# Engineering a minibinder against KhpA

The surface that this binder covers on KhpA, an RNA-binding protein from Clostridia, is built from helices and mixes aliphatic side chains with polar and positively charged ones. The binder is a helical protein of 86 residues. All structures here are predictions, and every change in binding is computed from them rather than measured.

Target sequence: MKDILETIVKHLVENQDAVKITEVTKPENENLIEFKVNVAKEDMGKIIGKQGKNARAIRTVMKSVAAKERKKVDIEFAE

Starting binder: SEDELFKLAYKEAKSPPVKIVILASRLLVRLAIRGGKKEARLVKKAVKANFKEAIKVAKEDGLPDEVRLARRMYRLALRQLNRIIQ

Predicted complex (target, then binder):
Amino acid sequence: MKDILETIVKHLVENQDAVKITEVTKPENENLIEFKVNVAKEDMGKIIGKQGKNARAIRTVMKSVAAKERKKVDIEFAE
Amino acid sequence: SEDELFKLAYKEAKSPPVKIVILASRLLVRLAIRGGKKEARLVKKAVKANFKEAIKVAKEDGLPDEVRLARRMYRLALRQLNRIIQ
Repeated sequence: MKDILETIVKHLVENQDAVKITEVTKPENENLIEFKVNVAKEDMGKIIGKQGKNARAIRTVMKSVAAKERKKVDIEFAE
Repeated sequence: SEDELFKLAYKEAKSPPVKIVILASRLLVRLAIRGGKKEARLVKKAVKANFKEAIKVAKEDGLPDEVRLARRMYRLALRQLNRIIQ
């Protein structure tokens, strides 16, 4: 799951080396996976996309990937 | 090869929903190839959901070339997954 998200993000950004993905799972909800995606400031617009369409597409795809494993996913994009 | 067709389609795609679903499906099909029939059945459900949403968005945006590309790649992904399942 993390590898798919990382590959998608790295295809959208100019500075691939600045991409950091942190996975967080809280003990009280093991079925929820939280990702924090850090990108270079100049790449944030490429991740969000016009009218948020890139971020929405990423979340939609990752929701289906997580459902394959009977999980839910939440994604935060940060600079 | 079929993997190369996904690469070319990714470069051809113009809309983010279509580009992102093509890339994600390429990765998911590779997982199914390694994971066998059980994994391929799970991947097939995800691929169907992802392409149906991307096609819906491309239609809403009035992008018929993107719709055609997404449908073509959807059929390719399903063909690969069905070979593994059957």

Each trial applies one or more mutations to the parent, the best design so far, and is compared with it. Mutations always refer to the binder.

## Trial 1: Q80E

Q80E leaves predicted affinity essentially unchanged. Position 80 lies in binder helix 4, where neither glutamine nor glutamate keeps contact with the target, so the new charge has no evident partner there. The starting design remains the parent.

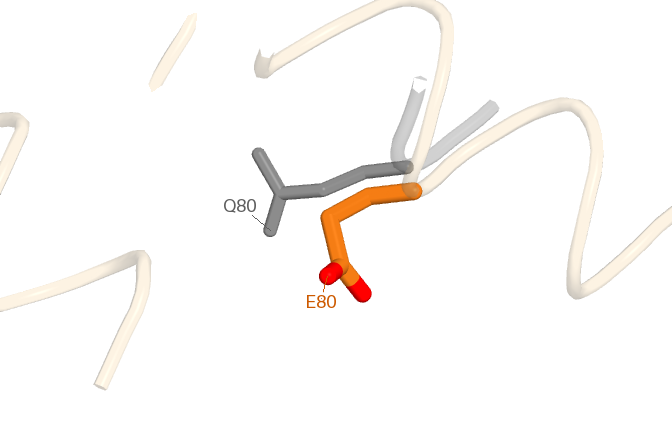
Q80E, with the old side chain gray and the new one orange; target residues, blue in close-ups, are too distant to appear here. Dashes in these pictures mark polar contacts in a single prediction; the discussion ignores those that don't recur across predictions.

## Trial 2: Y10F/E53F/V57I

With Y10F/E53F/V57I, predicted affinity increases. In helix 1, Phe10 rests against target His11 as tyrosine did. In helix 3, Glu53 touched only target Thr60, whereas Phe53 also covers Arg56 and Ala57; Ile57 grazes target Arg56, where valine had no lasting contact. Elsewhere, binder Ile20 trades target Ile58 for Asn54, and binder Leu28 loses target Ile4.

The Phe53 ring plausibly buries more surface, although the mutations' effects cannot be separated. All three are carried forward.

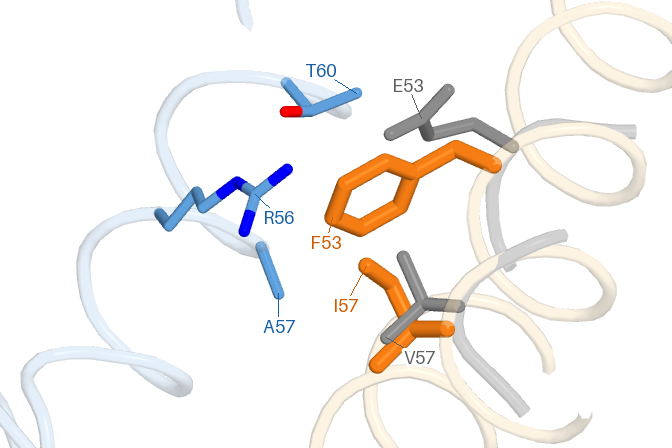
E53F and V57I beside target Arg56, Ala57 and Thr60.

## Trial 3: L5E

L5E makes no appreciable difference to predicted affinity. It replaces a hydrophobic side chain in helix 1 with a charged one, but neither engages the target. The parent is retained.

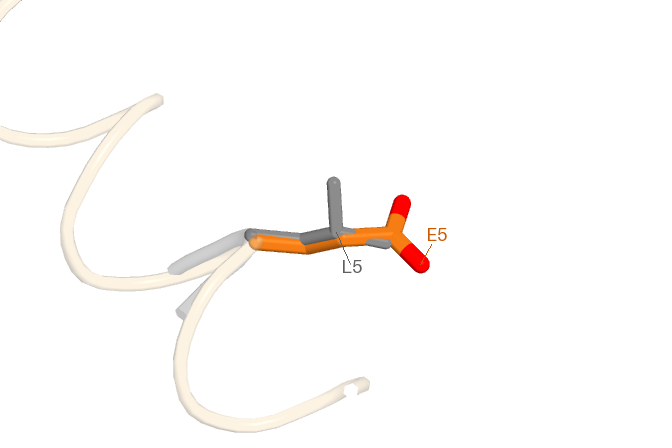
L5E, with no target residue near enough to show.

## Trial 4: L23Y

L23Y decreases predicted affinity sharply. Leu23, in helix 2, lies against target Ile8 and His11; tyrosine keeps Ile8 but leaves His11 for Ile4 and Thr7. Some contacts form elsewhere, yet binder Leu27 loses target Thr7 and binder Leu42 loses target Lys68. These scattered changes suggest that the ring is too bulky and shifts how the binder sits. Leu23 stays.

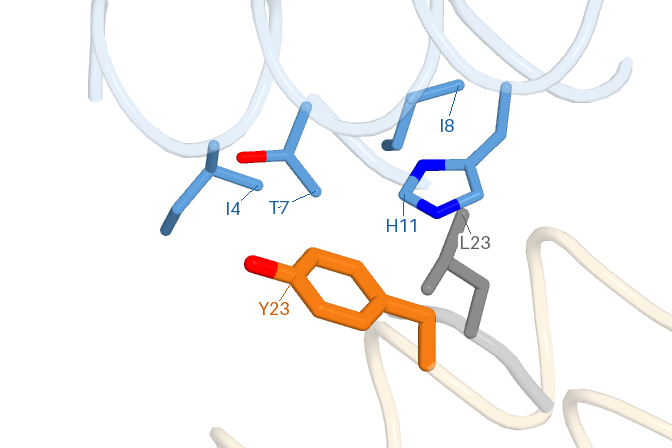
L23Y with target Ile4, Thr7, Ile8 and His11.

## Trial 5: L5E/A70L

The pair L5E/A70L increases predicted affinity. Neither position 5 nor position 70, in helix 4, holds a target contact before or after, although binder Ile20 regains target Ile58. Because L5E alone was neutral, A70L is the likely contributor, by itself or together with Glu5. Leucine might improve the binder's internal packing, but the contacts do not establish a cause. Both mutations enter the parent.

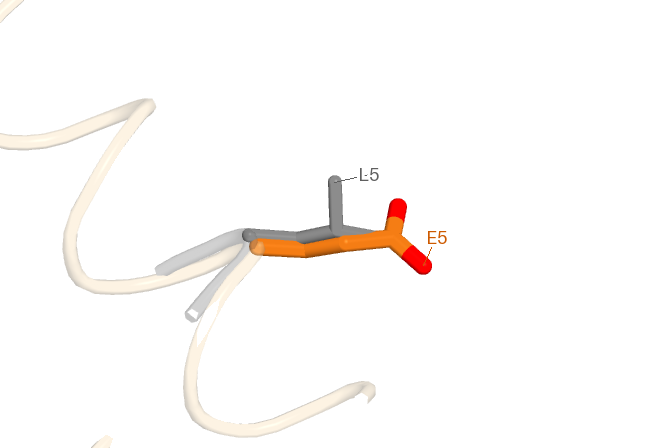
L5E, with no target residue within drawing range.

## Trial 6: L23Y/E39A

L23Y/E39A produces a large decrease in predicted affinity. Tyr23 again gives up target His11, and binder Leu27 and Leu42 lose the same contacts as in trial 4. In helix 3, Glu39 formed a salt bridge with target Lys68, which alanine only brushes. Tyrosine alone was already very costly, so the value of the bridge remains unknown. Neither mutation is kept.

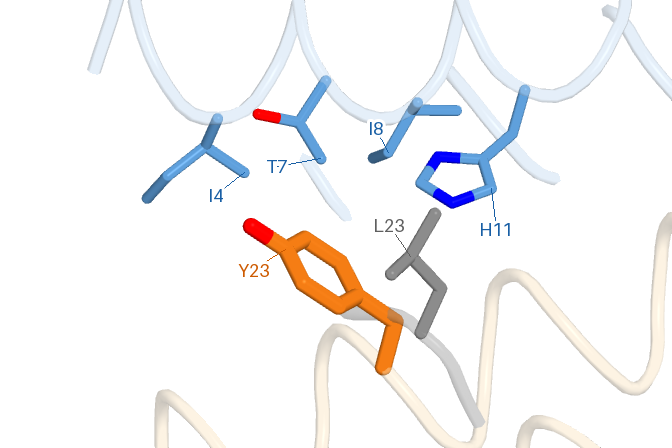
L23Y facing target Ile4, Thr7, Ile8 and His11.

## Trial 7: P16G

After P16G, predicted affinity increases. Pro16, in helix 2, leaned on target Asn54, which glycine scarcely reaches. The neighbouring Pro17 now meets target Ala57, while binder Leu23 loses target Thr7. Removing one of two consecutive prolines may free the backbone to settle more favorably against the target. Gly16 is carried forward.

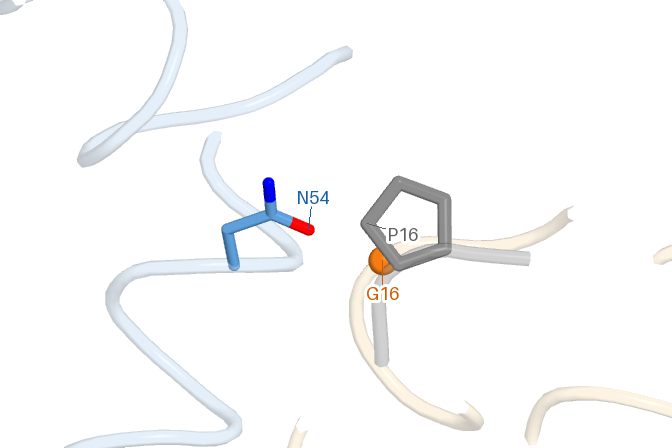
P16G next to target Asn54.

## Trial 8: I20L

I20L decreases predicted affinity. Ile20, in helix 2, nestles among target Ile8, Leu12, Asn54, Ala57 and Ile58, and leucine loses touch with Ile8 and Ile58. The two side chains are equal in size and similarly hydrophobic, so shape is the probable cause: isoleucine branches at the beta carbon, leucine one carbon farther out. The parent keeps Ile20.

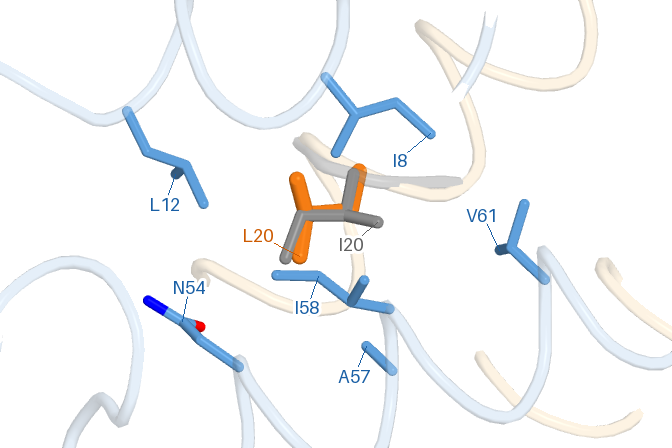
I20L among target Ile8, Leu12, Asn54, Ala57, Ile58 and Val61.

## Trial 9: N50D

With N50D, predicted affinity holds steady. Asn50, in helix 3, touches target Val61 and forms a hydrogen bond with target Ser64. Aspartate, similar in shape and also a hydrogen-bond acceptor, preserves both interactions, and its charge appears to add little. The parent stands.

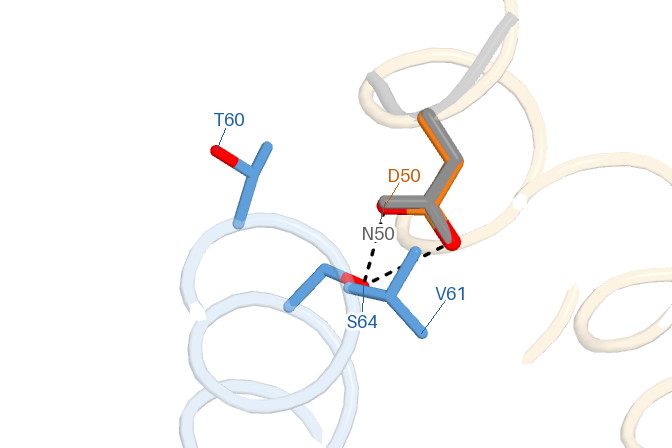
N50D near target Thr60, Val61 and Ser64.

## Trial 10: F10R/F53G

F10R/F53G brings a decrease in predicted affinity. Arg10 still lies against target His11, but Gly53 has no side chain to replace the phenyl ring over target Arg56, Ala57 and Thr60. Uncovering that patch is a plausible explanation, though arginine may carry its own cost. Both phenylalanines stay.

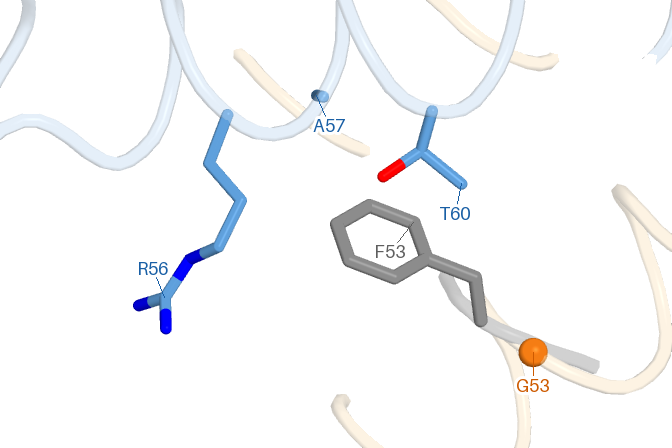
F53G opposite target Arg56, Ala57 and Thr60.

## Trial 11: N50I

N50I leaves predicted affinity about where it was. Isoleucine maintains the contact with target Val61 but cannot make the side-chain hydrogen bond to Ser64. Either that bond contributes little, as is common when water competes for it, or nonpolar contact compensates. The mutation is not adopted.

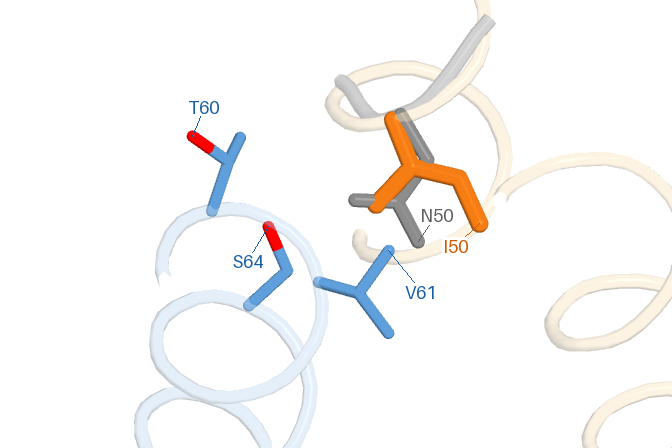
N50I alongside target Thr60, Val61 and Ser64.

## Trial 12: P17F/N50I

For P17F/N50I, predicted affinity is much the same as the parent's. Pro17 touched target Lys53 and Ala57; Phe17 keeps Lys53, loses Ala57 and gains a backbone hydrogen bond to Asn54. Ile50 again lacks the bond to target Ser64, while binder Ile57 reaches target Lys53. These exchanges may be minor or may cancel. The parent is unchanged.

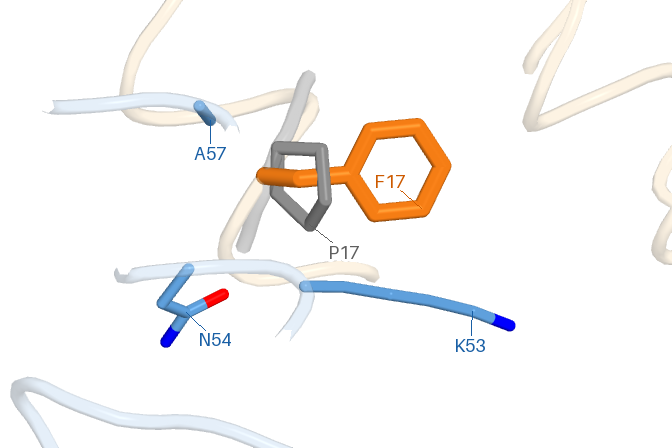
P17F with target Lys53, Asn54 and Ala57.

## Trial 13: I20V

I20V has little effect on predicted affinity. Valine gives up target Asn54 but retains Ile8, Leu12, Ala57 and Ile58. It is beta-branched like isoleucine and preserves the contacts that leucine lost, supporting the inference that branching matters more here than one extra carbon. Ile20 remains in the parent.

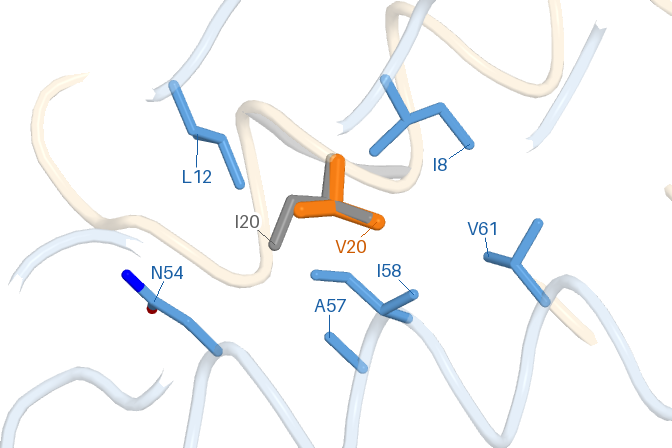
I20V among target Ile8, Leu12, Asn54, Ala57, Ile58 and Val61.

## Trial 14: P17V/A24L/D61E

With P17V/A24L/D61E, predicted affinity decreases greatly. Val17 keeps proline's partners, and Glu61, in helix 3, preserves aspartate's salt bridge to target Lys53 while also lying against it. Ala24, in helix 2, touched only target Val61; leucine extends to Ile8 and Val65 as well.

Meanwhile, binder Leu27, Leu28 and Phe53 lose target Ile4, Val65 and Arg56, respectively. Leu24 may wedge the helices apart, although its effect is not isolated. All three mutations are discarded.

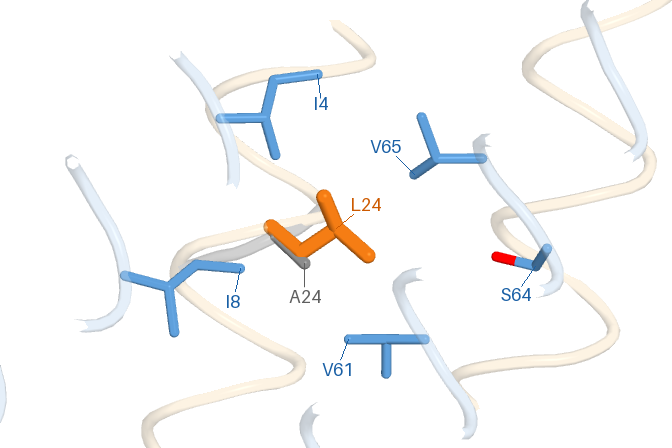
A24L with target Ile4, Ile8, Val61, Ser64 and Val65.

## Trial 15: L23A/A24Q

L23A/A24Q causes a steep decrease in predicted affinity. Ala23 loses target Ile8 and hardly reaches His11. Gln24 adds contact with target Ile8 and a hydrogen bond to the backbone of Val61, but binder Val43 and Phe53 lose target Lys68 and Arg56, respectively. A cavity at position 23, a large polar group crowded in at 24, or both could be responsible. The parent is retained.

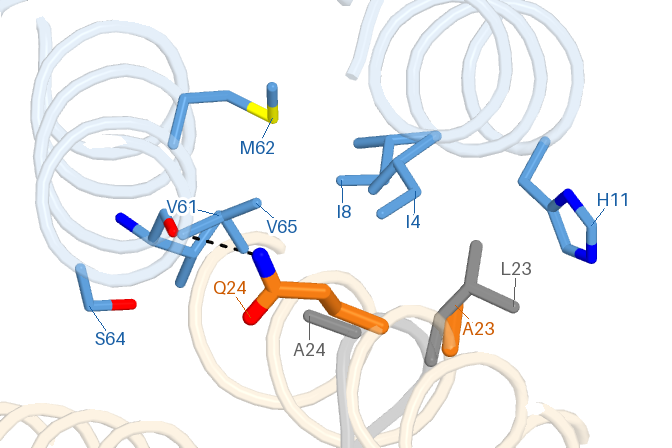
L23A and A24Q with target Ile4, Ile8, His11, Val61, Met62, Ser64 and Val65.

## Trial 16: P17A/L23V/V29L

P17A/L23V/V29L leaves predicted affinity roughly level. Ala17 exchanges proline's contacts for a backbone hydrogen bond to target Asn54. Val23 still reaches target Ile8 and His11, suggesting that a somewhat smaller aliphatic group can serve. Position 29, in helix 2, stays out of the interface, and binder Val43 loses target Lys68. None of these mutations is kept.

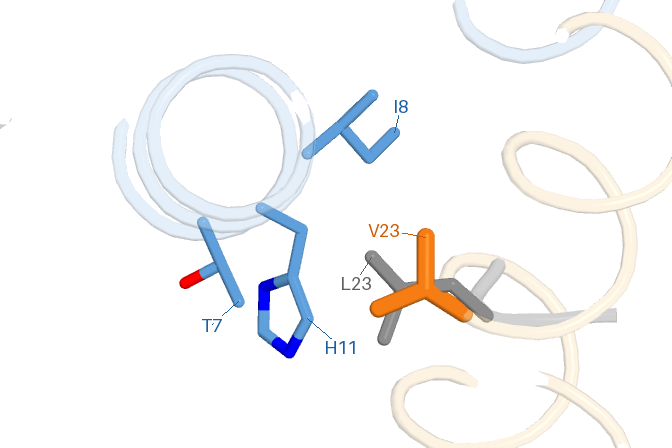
L23V beside target Thr7, Ile8 and His11.

## The resulting design

The best design is the parent established in trial 7, carrying L5E/Y10F/P16G/E53F/V57I/A70L. Its predicted affinity is far higher than that of the starting binder, and its interface is modelled with confidence.

Final binder: SEDEEFKLAFKEAKSGPVKIVILASRLLVRLAIRGGKKEARLVKKAVKANFKFAIKIAKEDGLPDEVRLLRRMYRLALRQLNRIIQ

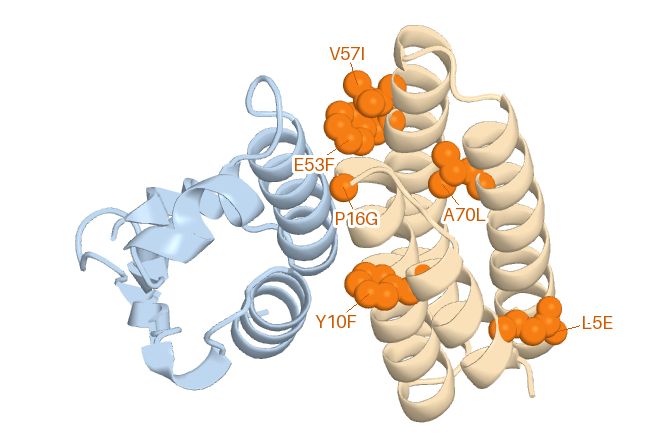
The final complex, with the target pale blue, the binder pale orange and side chains that differ from the start shown as orange spheres.

## What KhpA wants from a binder

The predictions favor closely fitted aliphatic side chains along binder helix 2. Position 20 suits beta-branched isoleucine or valine, reaching target Ile8, Leu12, Ala57 and Ile58. Position 23 suits leucine, and apparently valine, against target Ile8 and His11. Alanine is the best-supported choice at 24, opposite target Val61, while binder Leu27 and Leu28 extend the cover to target Ile4, Thr7 and Val65.

Around this core, the favored design has phenylalanine at 10, against target His11, and at 53, over target Arg56, Ala57 and Thr60, though neither was tested alone. Glycine is preferred to proline at 16, and Leu70 appears to help indirectly. Binder Glu39 and Asp61 pair with target Lys68 and Lys53, but the worth of these salt bridges is unresolved. Positions 17 and 50 appear more permissive.

The predictions argue against leucine at 20 and tyrosine at 23. On the weaker evidence of combined mutations, they also discourage enlarging position 24, trimming 23 to alanine, and removing the aromatic rings at 10 and 53 together.